Side-chain substitutions in a minibinder against a NIPSNAP domain-containing protein

The target is a NIPSNAP domain-containing protein, with this sequence: MKALLAASVSLVPLMTPTGALAGDWPMVMGEYWEITGVHLKDGGAFTYAGFLATQWKADQEFAKSKGWIKSYTVLSNVYPRKGEPDLYLLVMTERLPSGPEGEKRGDEYLAWKKKTEAQMQKESGDRFEFREIGSSMLLQELKFK

The starting minibinder is: MALKAAEFQVAMIMVLLKPANPEEEKELKAELKETMKSLKKDATDPKEKKEIKKLIKKLESGKESVSDVAKQFFKLIQKFLN

Computed backbone of the complex, before any changes:
Amino acid sequence: MKALLAASVSLVPLMTPTGALAGDWPMVMGEYWEITGVHLKDGGAFTYAGFLATQWKADQEFAKSKGWIKSYTVLSNVYPRKGEPDLYLLVMTERLPSGPEGEKRGDEYLAWKKKTEAQMQKESGDRFEFREIGSSMLLQELKFK
Amino acid sequence: MALKAAEFQVAMIMVLLKPANPEEEKELKAELKETMKSLKKDATDPKEKKEIKKLIKKLESGKESVSDVAKQFFKLIQKFLN
């Protein structure tokens, strides 16, 4: 692509490249996936399963009821390689919020949860006893036309 | 299925069994059975395969609750991880 653009000397039929290239592209941009890797500590599986089935699920159902997310999924890494997470927590949304919209969503979530940001951070830190949060990724699905 | 993955899957089944109605219990029983089969398939130690097979038969017999078999399987997995 860049080599083709470098070869173009601004000549005429080539002057509508973005529109034509976008129209000829074999894929469309799809939904966004937030993927969080989780490493379970020894002896932590049952406690973390309980957290996911209760608190985490309730959080996702609230977000879904608000239209903030479209779906959520927990994936178990059936054959983890060295260094890979044991679980992947997936949250899918059709669009990303603006900064101010995200702040408003955060305020609504805390009000619904009836907790402060400090309380939420402490509770997340307390879960370190049975799990470690790995890297998070924000990915965009690409769909074939 | 790897041992850690089976451990988590059984842990989730145990959590979900607590509030389960009879239809949900039936589905969780099937899931537990498939988890045990998957772990047995990948086990390399014949003694471990035999222990898992005993639990599958115990589950199929219906003589013990799904919850009790799940607890026994969870303990067995923890023994294999040690």

Every structure and outcome here is a computed prediction, not a measurement.

Round 1. How would you rate the binder substitution p.Thr35Val against the starting design: better, worse or equivalent?

Result: A far better binder, as predicted, and it becomes the parent, the design we build on. Neither threonine nor valine at this spot in helix 2 holds a contact with the target. Elsewhere, binder Lys4 now rests against target Leu40, and binder Gln9 gains packing and a hydrogen bond with target Ser76. Trading a hydroxyl for a methyl may settle the binder's own fold and so help indirectly.

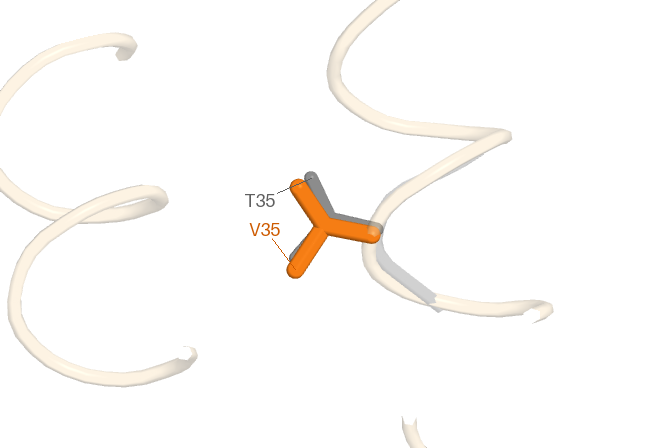
The site of p.Thr35Val, old side chain gray and new one orange, with no target residue (blue in other close-ups) near enough to draw. Each close-up shows one of several predicted models, with close polar atoms joined by dashes; the text follows the consensus of the predictions, so the two can differ.

Round 2. Could you tell me whether p.Met1Val + p.Phe8Val + p.Met14Phe loses or gains affinity relative to the parent?

Result: It loses a great deal of predicted affinity, and the parent stays. In the parent, binder Met1 lies against target Val78, Phe8 nestles among target Leu40, Ala49, Leu52 and Leu87, and Met14 meets target Phe46. The variant cannot be placed reliably on the target. Valine probably fills Phe8's hydrophobic site poorly, but any of the three changes could contribute.

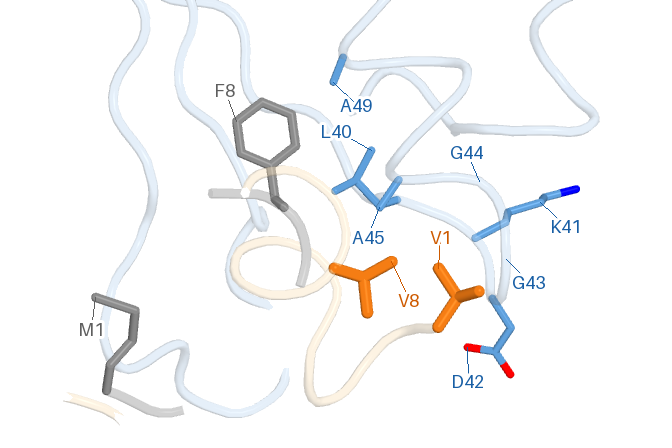
The p.Phe8Val and p.Met1Val substitutions laid onto the parent's pose, near target Leu40, Ala45 and Ala49.

Round 3. Would you keep p.Met12Ser + p.Met14Ile + p.Leu16Gln or drop it?

Result: Drop it; predicted binding suffers badly. Along the parent's helix 1, Met12 covers target Ala49 and Ala53, Met14 meets target Phe46, and Leu16 grazes target Ala53. None of the replacements keeps a lasting contact, and the binder shifts position. Two nonpolar side chains turn polar, which plausibly suits this greasy target helix poorly, although the effects cannot be separated.

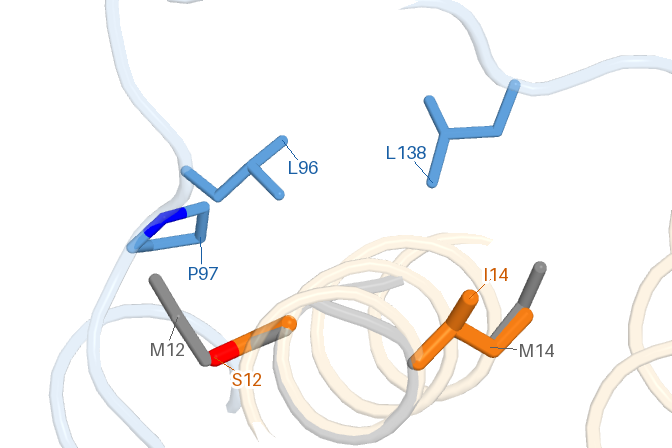
The p.Met12Ser and p.Met14Ile substitutions, with the parent laid onto the variant's pose, near target Leu96, Pro97 and Leu138.

Round 4. Is p.Glu7Leu + p.Phe8Tyr + p.Val15Leu likely to hurt the interaction with the target?

Result: Yes, it is predicted to hurt severely, so we set it aside. The parent's Glu7 leans on target Ala45, Phe8 occupies its leucine-rich site, and Val15 fits against target Phe46, Ala49 and Gly50. No trustworthy arrangement emerges for the variant. Burying a tyrosine hydroxyl or crowding the target helix with leucine could be costly, but neither is tested alone.

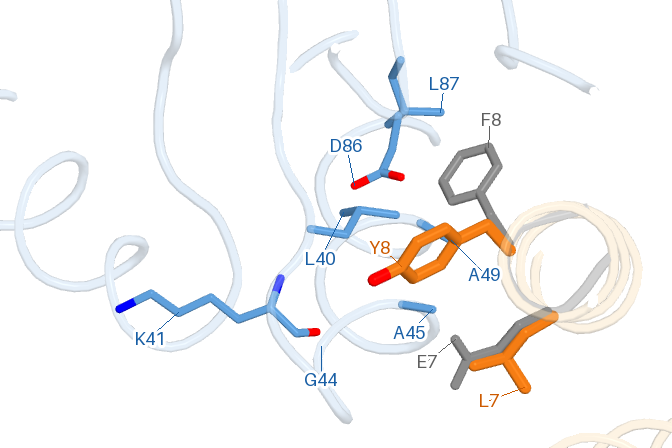
The p.Phe8Tyr and p.Glu7Leu substitutions laid onto the parent's pose, near target Leu40, Ala45, Ala49 and Leu87.

Round 5. Evaluate p.Ala43Val: better binder, worse binder or equivalent?

Result: About equivalent in the prediction, and the parent keeps alanine. This binder loop residue has no persistent target contact before or after, so the added methyl groups apparently have little to gain or disturb.

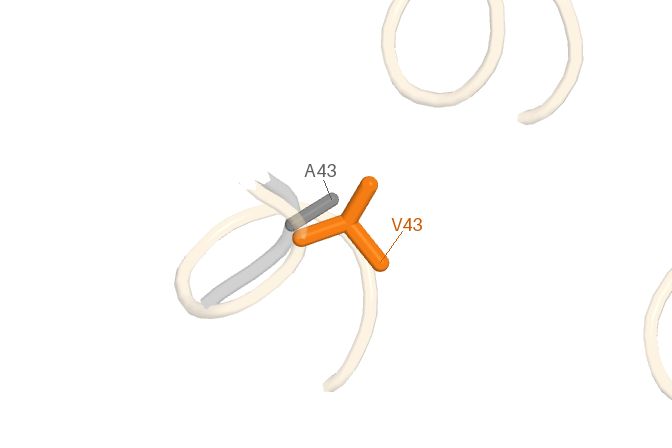
The site of p.Ala43Val, with no target residue near enough to draw.

Round 6. Does p.Ala5Ile + p.Ala11Ile + p.Met12Ile gain or lose affinity against the parent?

Result: It loses heavily in computed affinity and is discarded. In the parent's helix 1, Ala5 sits against target Val78, Ala11 against target Ala45 and Phe46, and Met12 against target Ala49 and Ala53. The variant has no dependable placement. The alanines may allow a close approach that bulky, branched isoleucine blocks, though no single position can be blamed.

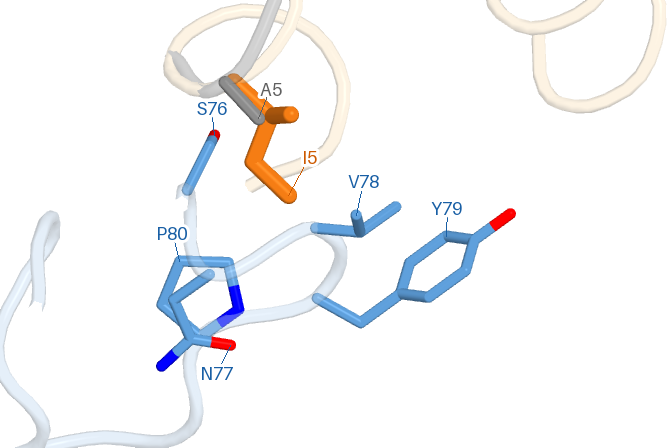
The p.Ala5Ile substitution laid onto the parent's pose, beside target Ser76 through Pro80.

Round 7. Should we keep p.Phe8Leu or drop it?

Result: Drop it; modelled binding falls sharply. Binder Phe8 reaches from helix 1 to target Leu40, Ala49, Leu52 and Leu87, and with leucine there the whole docking becomes uncertain. This change stands alone, so we can infer that being hydrophobic is not enough: the site seems to need the ring's size and flat shape.

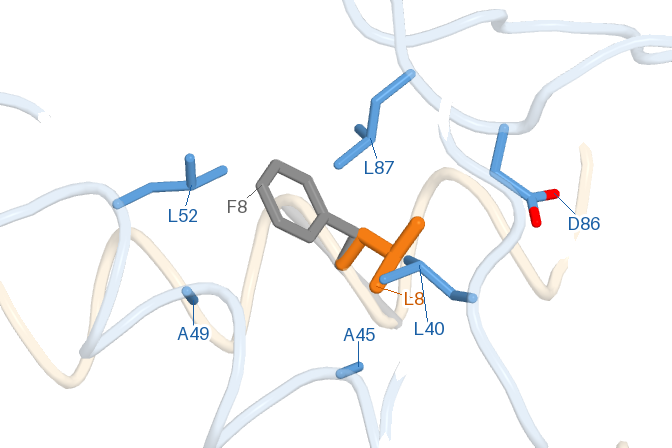
The p.Phe8Leu substitution laid onto the parent's pose, among target Leu40, Ala49, Leu52 and Leu87.

Round 8. Would you expect p.Glu7Asp to harm the interaction?

Result: Yes, the predicted harm is large, and glutamate stays. Binder Glu7 rests on target Ala45, whereas the aspartate variant finds no convincing position. The charge is the same and the side chain one methylene shorter, so lost reach or aspartate's weaker liking for helices may be responsible.

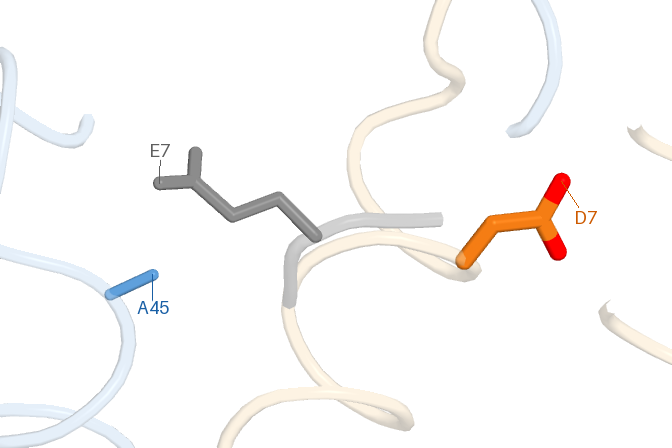
The p.Glu7Asp substitution laid onto the parent's pose, beside target Ala45.

Round 9. What is your verdict on p.Ala2Ser: better, worse or equivalent?

Result: A better binder by prediction, and the new parent. In the binder's opening loop, Ala2 makes a backbone-to-backbone hydrogen bond with target Val78. Serine preserves it and adds a bond from its hydroxyl to the backbone of that same residue, which probably fastens the two loops together more securely.

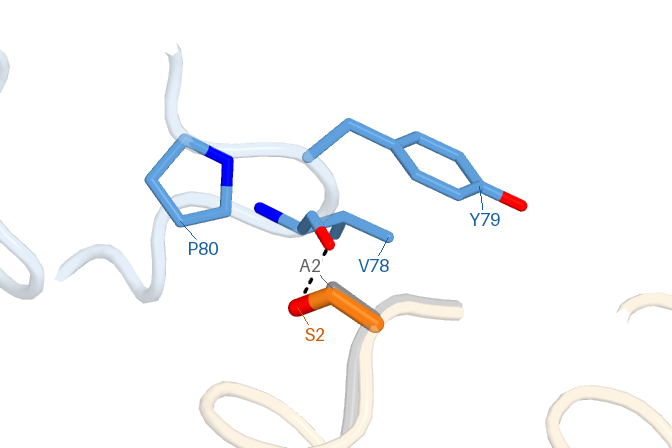
The p.Ala2Ser substitution beside target Val78, Tyr79 and Pro80.

Round 10. Can you tell me whether p.Lys4Pro loses or gains affinity?

Result: Predicted affinity drops steeply, so lysine remains. Binder Lys4, in helix 1, hydrogen-bonds to the backbone of target Leu40, forms a salt bridge with target Asp86 and lies against both. The proline variant cannot be docked with confidence. Proline offers neither a positive charge nor a hydrogen-bond donor, which likely explains the loss, and it may also alter the backbone.

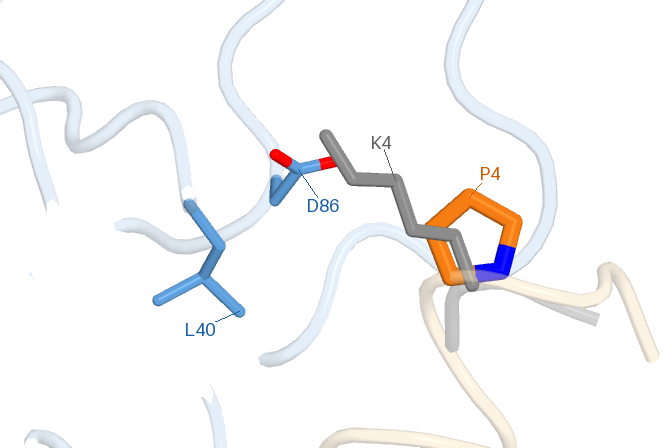
The p.Lys4Pro substitution with target Leu40 and Asp86.

Round 11. Would you hold on to p.Met1Ser or let it go?

Result: Let it go; binding is expected to suffer greatly. Binder Met1 lies on target Val78 while its backbone hydrogen-bonds to target Tyr79. With serine, the binding mode is unresolved. Serine could in principle make the same backbone bond, so the missing nonpolar side chain is the likelier cause.

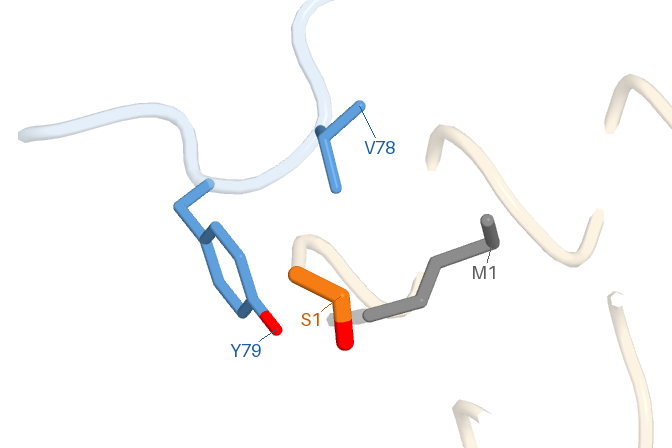
The p.Met1Ser substitution laid onto the parent's pose, beside target Val78 and Tyr79.

Round 12. Is p.Glu7Thr likely to weaken the interaction?

Result: Yes, and by a wide predicted margin; the parent stands. Binder Glu7 touches target Ala45, but the threonine variant has no reliable fit. Like aspartate, threonine is shorter than glutamate and less at home in a helix, which may matter. That modest contact alone hardly explains so large a loss.

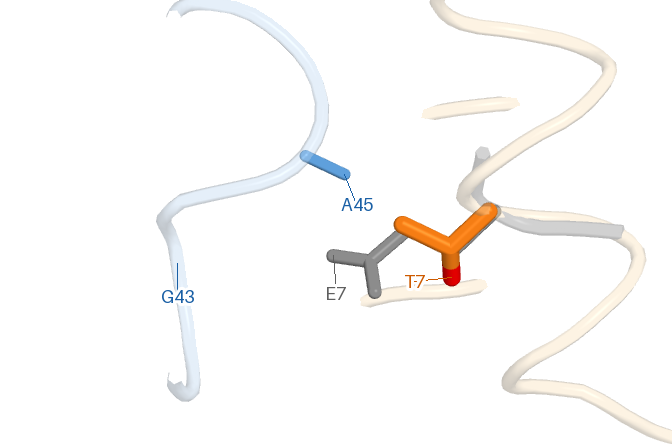
The p.Glu7Thr substitution laid onto the parent's pose, near target Gly43 and Ala45.

Round 13. Evaluate p.Glu31Ser + p.Lys41Arg + p.Pro46Lys: better, worse or equivalent?

Result: A better predicted binder, and all three substitutions pass into the parent. Binder positions 31 and 41 lie in helix 2 and position 46 in helix 3, and none engages the target steadily before or after. The contacts do not explain the gain. A change in the binder's fold or overall charge is possible, with no one substitution earning the credit.

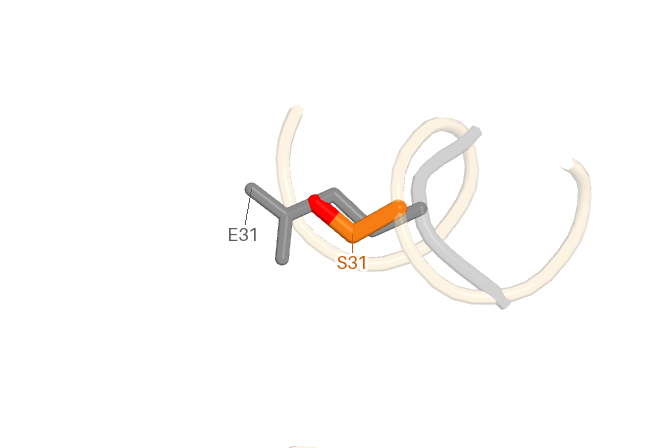
The site of p.Glu31Ser, with no target residue near enough to draw.

Round 14. Relative to this parent, does p.Asp42Glu lose or gain affinity?

Result: Neither, to any clear degree in the prediction, so aspartate stays. From the binder's helix 2, both acids lie against target Tyr79 and hydrogen-bond to it. This contact apparently has room for an extra methylene.

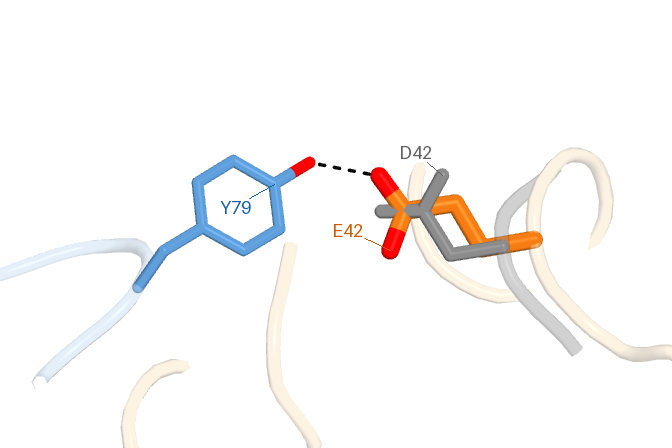
The p.Asp42Glu substitution beside target Tyr79.

Round 15. Would you keep or drop p.Gln9Met?

Result: Drop it; computed binding weakens. Binder Gln9, in helix 1, sits against target Ser76 and hydrogen-bonds to it, while methionine only brushes that serine. The two side chains are similar in size, which suggests that the polar amide is what suits this spot.

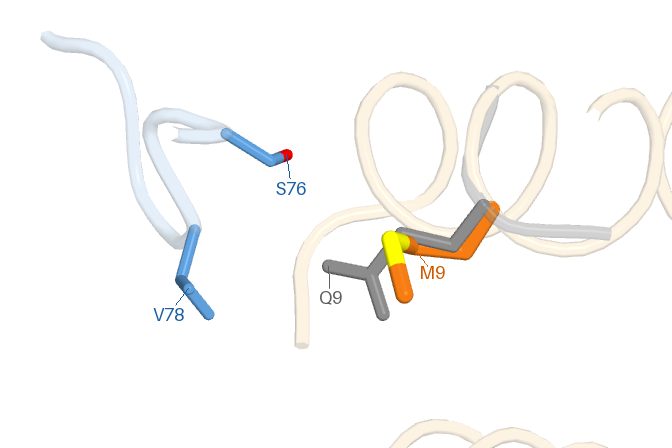
The p.Gln9Met substitution with target Ser76 and Val78.

Round 16. Could you say whether p.Ala5Val + p.Glu7Arg + p.Val15Leu is likely to hurt the interaction?

Result: Yes, it is modelled as far weaker, and the parent is unchanged. Binder Ala5 ordinarily meets target Val78, Glu7 meets target Ala45, and Val15 meets target Phe46, Ala49 and Gly50. The variant's position is uncertain. All three side chains grow and one reverses charge, so crowding or electrostatics could be at fault. Leucine at 15 again arrives in company, leaving its own effect unknown.

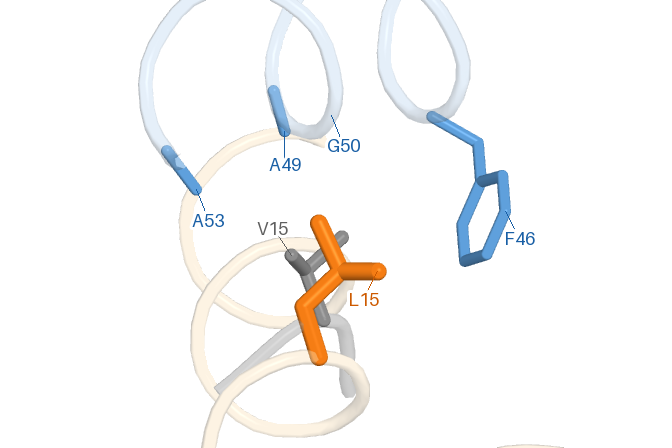
The p.Val15Leu substitution with target Phe46, Ala49, Gly50 and Ala53.

Round 17. How do you judge p.Met1His + p.Ser2Thr + p.Glu7Phe: better, worse or equivalent?

Result: A far worse binder by prediction, and it is not adopted. The parent's Met1 and Ser2 hold the target loop at Val78 and Tyr79, and its Glu7 touches target Ala45. No credible complex emerges for the variant. Positions 1 and 7 are each sensitive to single changes, making them reasonable suspects, but threonine at 2 cannot be judged separately.

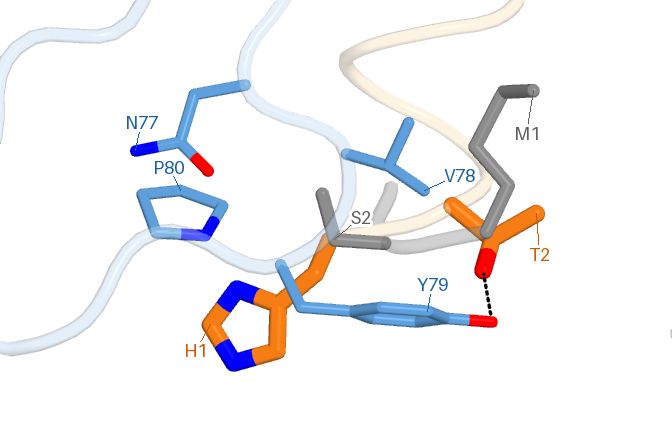
The p.Ser2Thr and p.Met1His substitutions beside target Asn77, Val78, Tyr79 and Pro80.

The best design overall is the parent from round 13, carrying p.Ala2Ser + p.Glu31Ser + p.Thr35Val + p.Lys41Arg + p.Pro46Lys. It is predicted to bind far better than the start, with a confidently modelled interface. Its sequence is: MSLKAAEFQVAMIMVLLKPANPEEEKELKASLKEVMKSLKRDATDKKEKKEIKKLIKKLESGKESVSDVAKQFFKLIQKFLN

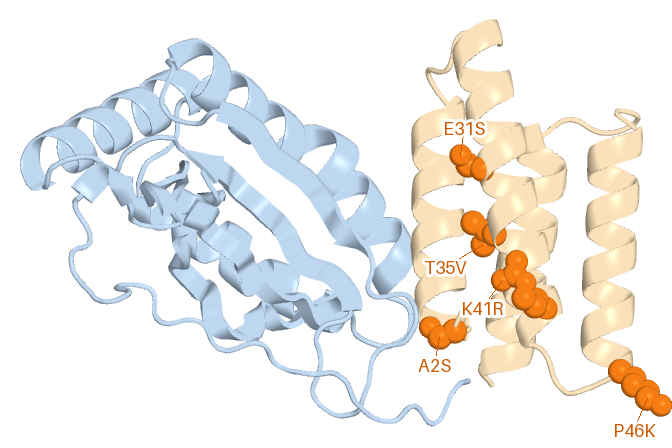
The whole final complex, target pale blue and binder pale orange, with side chains that differ from the start as orange spheres.

So what does this target want from a binder? The predictions favor a helix with a closely fitted nonpolar face. Binder Phe8 fills the site formed by target Leu40, Ala49, Leu52 and Leu87, while binder Ala11, Met12, Met14 and Val15 cover the target helix around Phe46 and Ala49, and binder Ala5 meets target Val78. Apart from Phe8, these positions are tested only in combinations, so their individual needs are less certain.

Around that face, the predictions favor a long nonpolar side chain at binder position 1 and a small hydroxyl at 2, both for target Val78. They favor lysine at 4 for target Leu40 and Asp86, glutamate at 7 against target Ala45, glutamine at 9 for target Ser76, and either acid at 42 for target Tyr79. They argue against shortening binder residues 1, 7 or 8, removing the polar groups at 4 or 9, and making several residues of the contact face bulkier or more polar at once. With that face preserved, predicted gains can also come from positions away from the target, as with valine at 35.